The target is bacterial large ribosomal subunit protein uL22.

Target sequence: MTSAKAITKYVRISPRKIRLAAGLIRNLPVEEASFQLQVANSKGGKLLKKTLDSAVANAETQHDLKREEMKVIEVRVDEGPRIKRARPRSRGSRHPIQKKTSHLTVVVGKE

Starting binder: DKEMLRRIRITIRRLNMTIARLMRKLDANDDDDDDSEETVKIIRAIIRLLAIVQRLREILKANQ

Predicted starting complex, target first:
């Protein structure tokens, strides 16, 4: 198996939301995956598309693979650190809020 | 049967369009409130649709 990966860390979207976009592209040819993410045009989809494009570029550089030969081998979403933040709610009262972050890993390659 | 496989591909396309619309609706919700009733309902709907798409794709793969 010839593959390359890309990782984008500390994205400000929850793992639950990004995992939905990951579900769109698992096991698809790279061209189809890129199209699905473009059509979806969601926050998670855009970030995942950037990571996918980086993985494809890595595969082209490292293994001289053609884009048409590649498929998405693995998409992994890991929980990142949480960021504490106070946000006014209900008549200006403050509630502690933890903003979730994620780490994205996309592996592409030729079987 | 080839006609059934064509209908499955059309169904997948329609389901992916619905998933896309729901994902965009989810973006309009507060990013910090993954536990709201509306957000949970939308996420569950998307997960269900993704599972259906996956099963349909397995049918296509099995009939190649």
């Amino acid at each position: 198996m010839t593959s390359a990966k890309a990782i984008t860390k500390y994205v400000r979207i929850s793992p639950r939301k990004i995992r939905l976009a990951a579900g769109l592209i698992r096991n698809l040819p790279v061209e189809e995956a890129s199209f699905q993410l473009q059509v979806a045009n969601s926050k998670g989809g855009k970030l995942l598309k950037k990571t996918l494009d980086s993985a494809v570029a890595n595969a082209e550089t490292q293994h001289d693979l053609k884009r048409e030969e590649m498929k998405v081998i693995e998409v992994r979403v890991d929980e990142g650190p949480r960021i504490k933040r106070a946000r006014p709610r209900s008549r200006g009262s403050r509630h502690p809020i933890q903003k979730k972050t994620s780490h994205l890993t996309v592996v592409v390659g030729k079987e | 049967d080839k006609e059934m496989l064509r209908r499955i591909r059309i169904t997948i396309r329609r389901l992916n369009m619905t998933i896309a619309r729901l994902m965009r609706k989810l973006d309009a919700n507060d990013d910090d409130d993954d536990d709201s009733e509306e957000t949970v309902k939308i996420i569950r709907a998307i997960i269900r649709l993704l599972a259906i798409v996956q099963r349909l794709r397995e049918i296509l793969k099995a009939n190649q």

All structures and binding effects described here are computed, not measured.

## Variant 1

The edits are D27L, D32L, D35M and I46A. Binder D27 hydrogen-bonds to the target's K43 backbone, D32 pairs with target K99, D35 grazes target R16, and I46 rests on target L20. The variant ranks far worse than the start, which remains the working design. No reliable pose emerges, but shedding three acids probably suits this basic surface poorly.

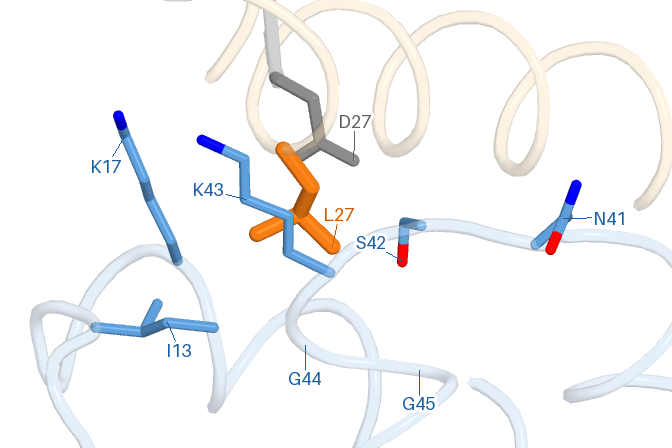
D27L, overlaid on the earlier pose, with the old side chain gray, the new one orange and target residues, including S42 and K43, blue. These views use one predicted model apiece and draw its polar contacts as dashes; the discussion ignores those that don't recur across predictions.

## Variant 2

D31Q and D34W replace loop acids that form salt bridges, D31 with target K17 and K43, and D34 with target K100. Together they are predicted to be strongly deleterious. Q31 hardly reaches the target and W34 merely leans on target K100, suggesting that bulk cannot replace charge pairing.

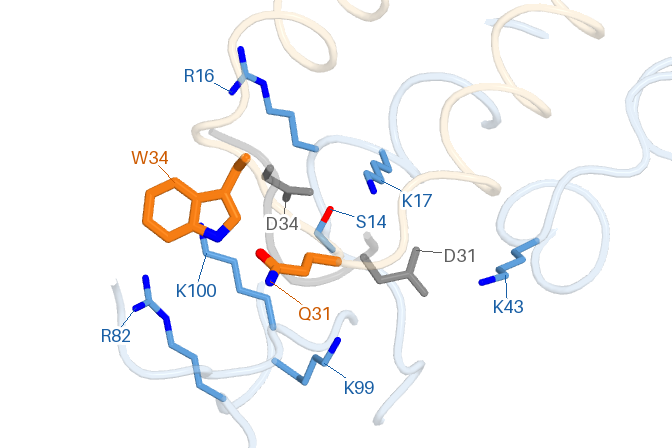
D34W and D31Q among target K17, K43 and K100.

## Variant 3

D32N alters a salt-bridge partner of target K99, and I47E a residue lying against target L20. This variant ranks better and becomes the working design. Binder N32 hydrogen-bonds to the target's K100 backbone, D33 gains a backbone bond to target K17, and E47 still meets target L20. A better-seated loop may be responsible, though neither edit is tested alone.

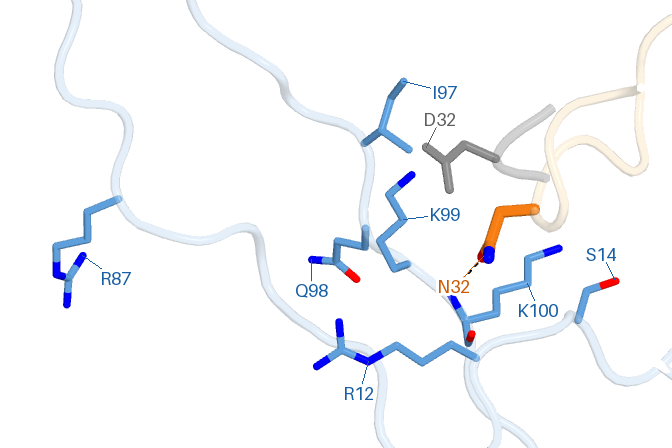
D32N beside target I97, K99 and K100.

## Variant 4

L26P, D31Y and E47A change residues touching target K17, K43 and L20, respectively. The result ranks far worse, and its placement is uncertain. Proline may distort the first helix, while tyrosine cannot keep the salt bridge to target K43.

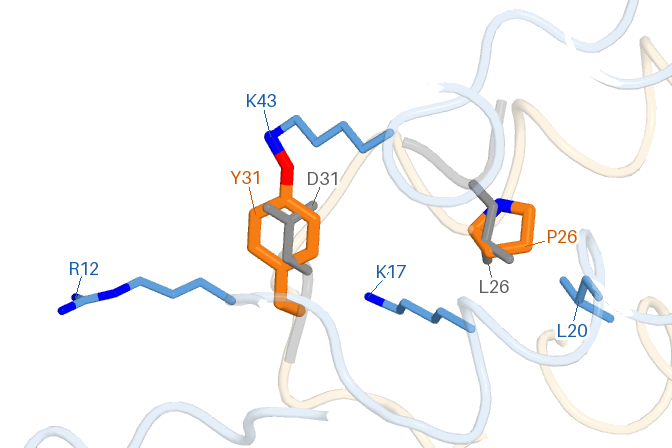
D31Y and L26P near target K17 and K43.

## Variant 5

N32D and D34E edit two partners of target K100, while R57Y replaces an arginine resting on target L28. The set is predicted to be deleterious. E34 and Y57 keep their predecessors' contacts, but D32 trades its bond to the target backbone for a salt bridge. Binder D30 and D33 also lose backbone bonds to target K17, so the loop may sit less securely.

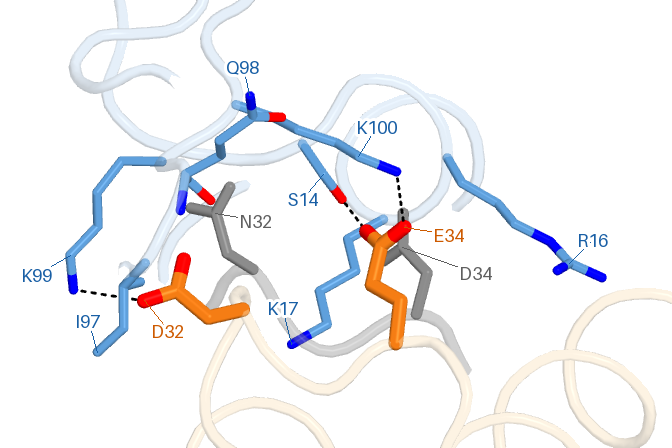
N32D and D34E with target S14, K99 and K100.

## Variant 6

D27N and N32Y affect side chains bonded to the target backbone at K43 and K100, respectively. The variant ranks worse. N27 keeps its bond, whereas Y32 only lies against target K99, and binder L26 and D33 let go of target K17. Looser anchoring of the loop is a plausible cause.

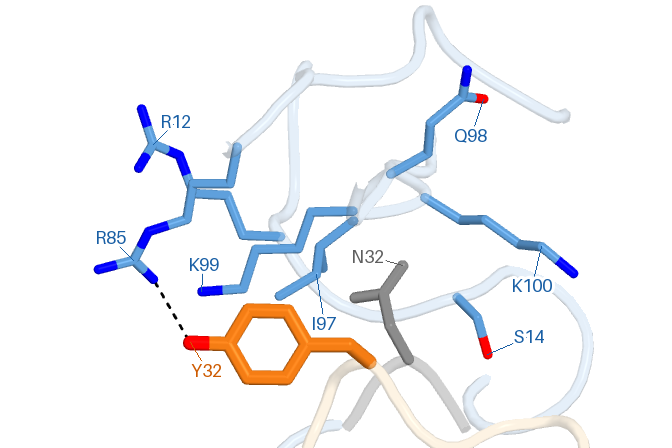
N32Y near target K99 and K100.

## Variant 7

A20I enlarges a side chain facing target A40, and D31E lengthens the acid paired with target K43. The predicted effect is deleterious. I20 additionally reaches target V39, but E31 loses the salt bridge and binder N32 leaves target K100. These polar losses may outweigh the extra packing.

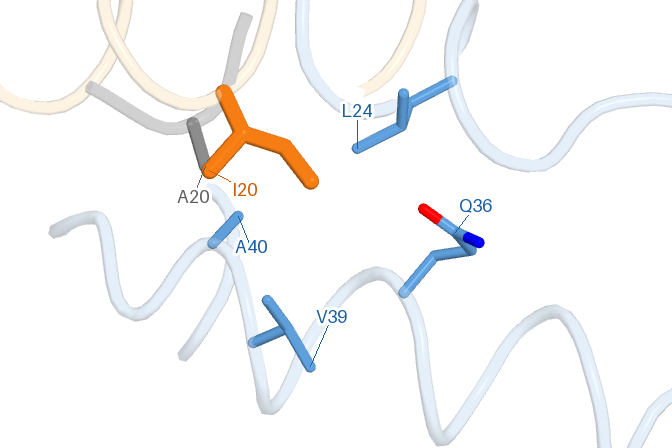
A20I facing target V39 and A40.

## Variant 8

A20F, M23I, R24P and E47M come together. Binder A20 touches target A40, R24 bonds to the target backbone at V39 and A40, and M23 and E47 meet target L20. The combination ranks far worse, with no dependable pose. Proline lacks arginine's hydrogen-bond donors and likely disrupts the helix, and phenylalanine may crowd the interface.

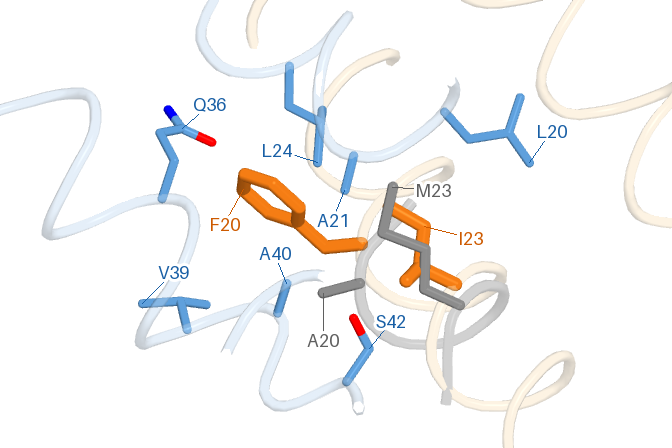
M23I and A20F near target L20, L24 and A40.

## Variant 9

T39Y changes a residue skimming target K17, and L50V shortens one spanning target L20, G23 and L24. The pair is predicted to be deleterious. Y39 now presses on target K17, but V50 reaches only target G23, and binder D31 loses its salt bridge. Valine may be too short to cover this hydrophobic patch.

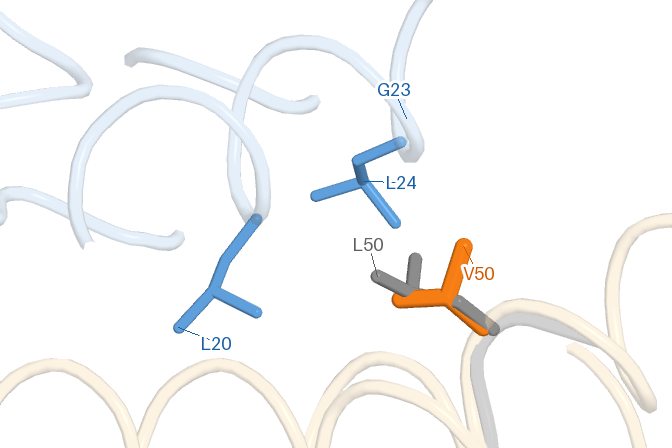
L50V opposite target L20, G23 and L24.

## Variant 10

This variant combines M23L, N29I, D34E and L50N. Binder M23 and L50 both contact target L20 and L24, N29 brushes target K17, and D34 engages target S14 and K100. It ranks worse than the working design. L23 meets target L20 and A21, but N50 scarcely touches the patch and E34 lacks the salt bridge. Either loss could contribute.

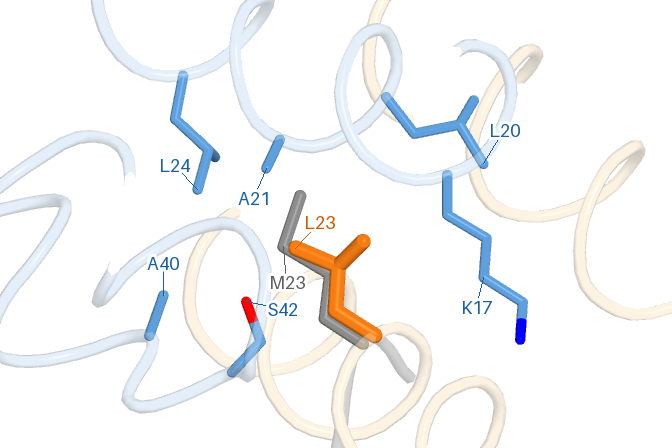
M23L beside target L20, A21 and L24.

## Variant 11

M23L, D34E and L50N return, joined by R57Y at the contact with target L28. The prediction is strongly deleterious. N50 hydrogen-bonds to the target's L20 backbone and Y57 stays on target L28, while binder N32 detaches from target K99 and K100. The new bond apparently cannot offset the lost packing and loop contacts.

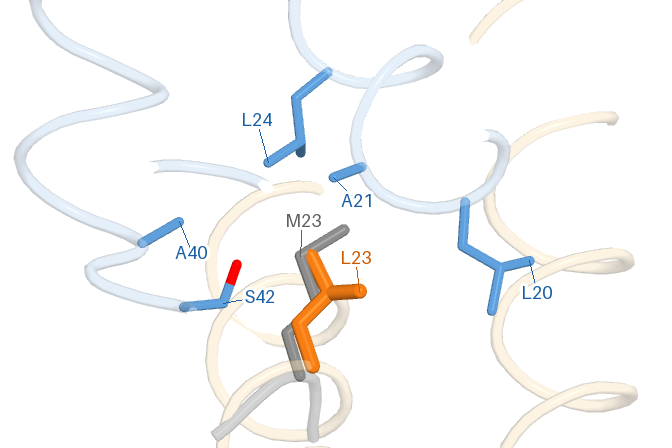
M23L with target L20, A21 and L24.

## Variant 12

The edits are N29D, D31E, D33A and R57K. Binder N29 grazes target K17, D33 bonds to that lysine through its own backbone, D31 pairs with target K43, and R57 lies on target L28. This set ranks far worse. None of the new residues makes more than a glancing contact, suggesting that keeping the loop's net charge is not enough without the right geometry.

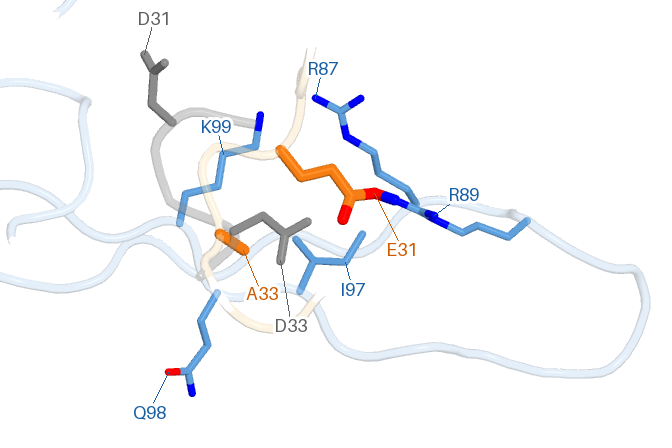
D31E and D33A near target Q98 and K99, with the old binder overlaid on the new pose.

## Variant 13

M23L, N29I and D34E, at positions facing target L20, K17 and K100, now accompany E37P, where glutamate has no lasting target contact. The combination is predicted to be beneficial, and all four edits enter the working design.

L23 adds target A21 to its contacts, I29 makes a backbone bond to target K17, and E34 lies against that lysine while holding target S14 and K100. P37 stays clear of the target but may steady the start of the second helix. Variant 10 shares the other three edits, so the difference lies in keeping L50, adding P37, or both.

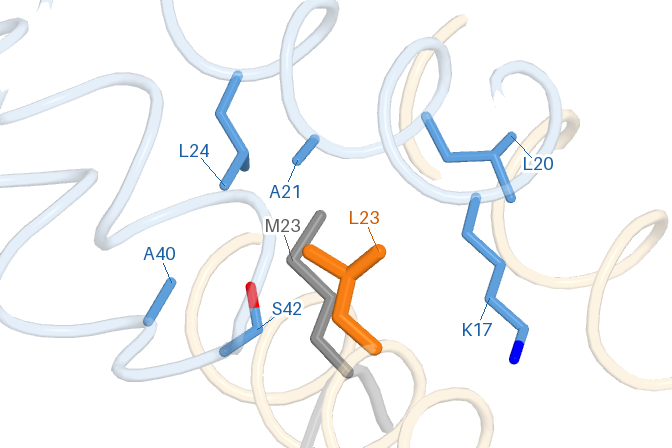
M23L among target L20, A21 and L24.

## Variant 14

N32D changes a residue that now only skims target P96 to Q98, and L50H replaces the leucine over target L20, G23 and L24. The pair is predicted to be neutral and is not kept. D32 pairs with target R87, while H50 covers target G23 and L24 and bonds to the target's L20 backbone. Histidine may preserve packing that valine and asparagine lose.

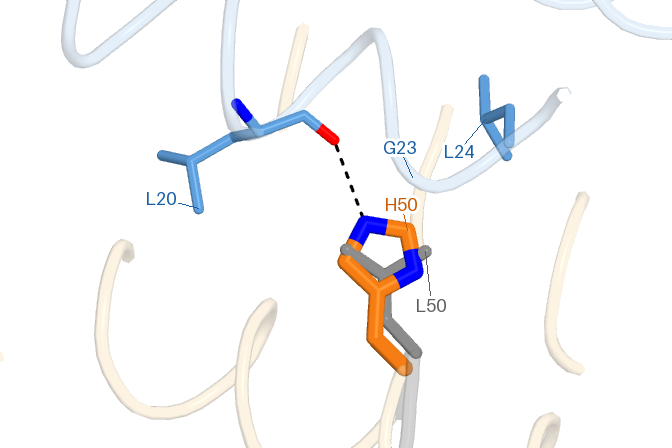
L50H opposite target L20, G23 and L24.

## Variant 15

T11R edits a position off the interface, while A20G and R57Y alter contacts with target A40 and L28. The ranking hardly moves, so the working design stands. G20 largely withdraws from target A40, and Y57 hydrogen-bonds to target E32. These effects may be small or may cancel.

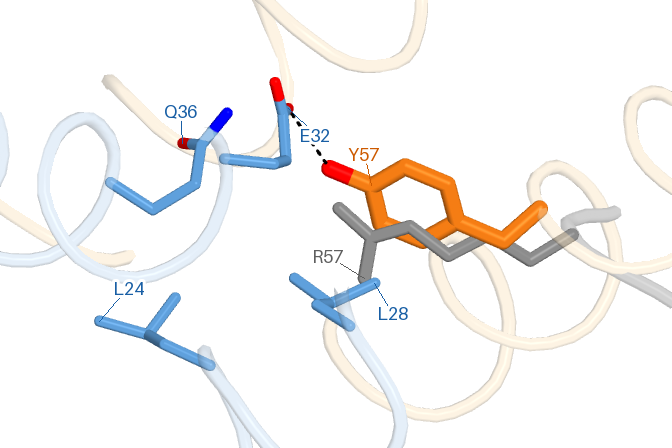
R57Y beside target L28 and E32.

## Variant 16

I19V and A20G trim side chains touching target L24 and A40, and L49R replaces a leucine with no stable target contact. The variant ranks better, and all three edits are carried forward. V19 still meets target L24, G20 only grazes target A40, and R49 stays off the target. The contacts do not explain the gain.

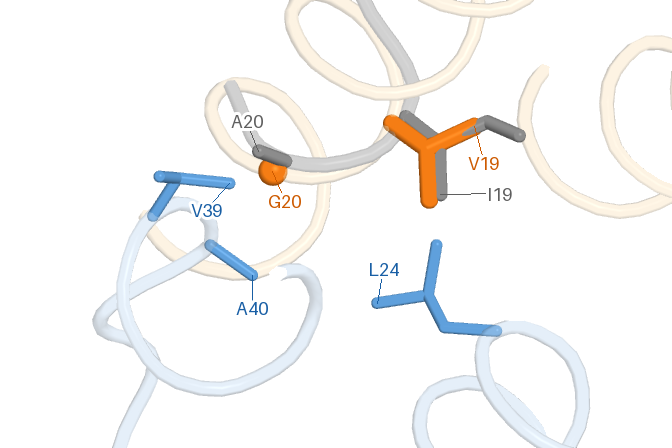
I19V and A20G near target L24, V39 and A40.

## Variant 17

L23M restores methionine against target L20 and A21, and E34N replaces the acid engaging target S14, R16, K17 and K100. These edits are predicted to be strongly deleterious. M23 broadens its contacts, but N34 keeps only a faint hold on those partners. Losing the acid is the likelier cause, though the edits are not separated.

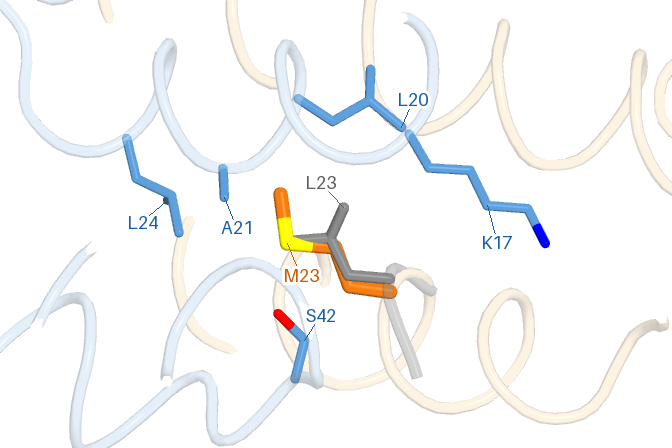
L23M with target L20, A21, L24 and S42.

## Variant 18

N32V alters a residue brushing target I97 and Q98, and I46E one resting on target L20. The variant ranks far worse. V32 settles against target I97, and E46 stays on target L20 as binder E47 leaves it. A second acid beside this hydrophobic residue may be costly to bury and may repel its neighbor.

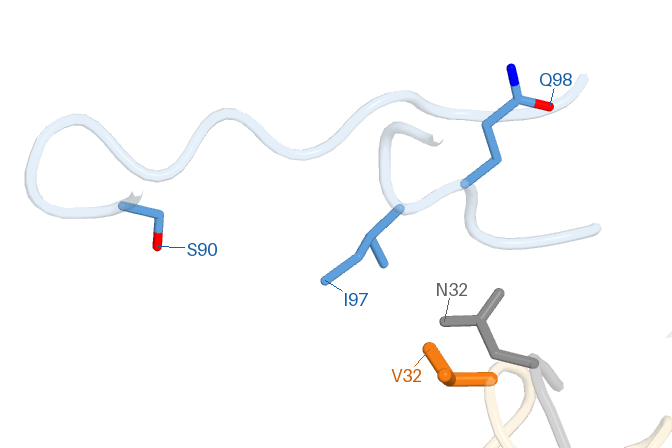
N32V near target I97 and Q98.

## Variant 19

L26W, D27Y and R57I replace residues that bond to target K17, K43 and E32, respectively. The predicted effect is strongly deleterious, and no convincing pose is found. Two large aromatic side chains may not fit at the end of the first helix, and isoleucine cannot form arginine's salt bridge.

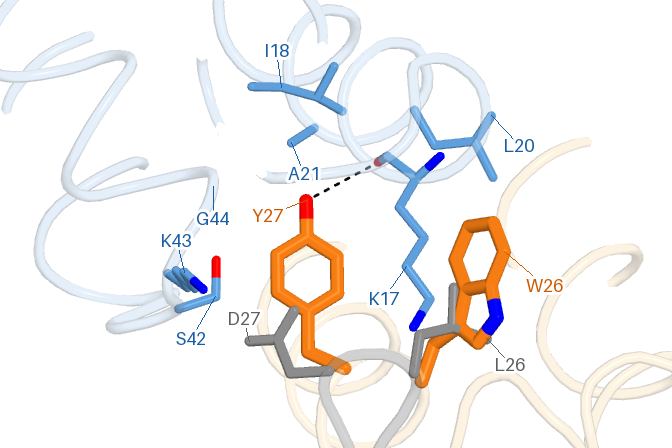
D27Y and L26W near target K17, S42 and K43.

## The final design and what the target favors

Variant 16 is the overall best and ranks far better than the start. It carries I19V, A20G, M23L, N29I, D32N, D34E, E37P, I47E and L49R.

Final binder: DKEMLRRIRITIRRLNMTVGRLLRKLDAIDDNDEDSPETVKIIRAIERRLAIVQRLREILKANQ

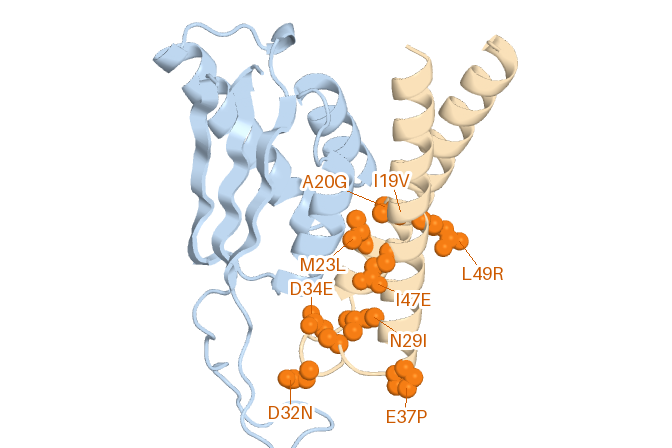
The final complex, with the target pale blue, the binder pale orange and side chains that differ from the start as orange spheres.

The predictions favor hydrophobic cover for target L20, A21, G23 and L24, supplied by binder V19, L23, I43, I46 and L50. Position 50 seems to need reach: histidine is tolerated, whereas variants with valine or asparagine rank worse.

They also favor well-placed acids against the target's basic surface. Binder D31, E34 and D35 pair with target K17, K100 and R16, respectively, and D27 bonds to the target's K43 backbone. Binder N16, R24 and R57 add polar links to target Q36, A40 and E32.

Because edits always come in groups, the cautions are inferences. The predictions argue against removing the acids at binder positions 27 and 34, replacing D31 even with glutamate, enlarging position 20, putting an acid at 46, or placing proline in the contact-making stretch of the first helix.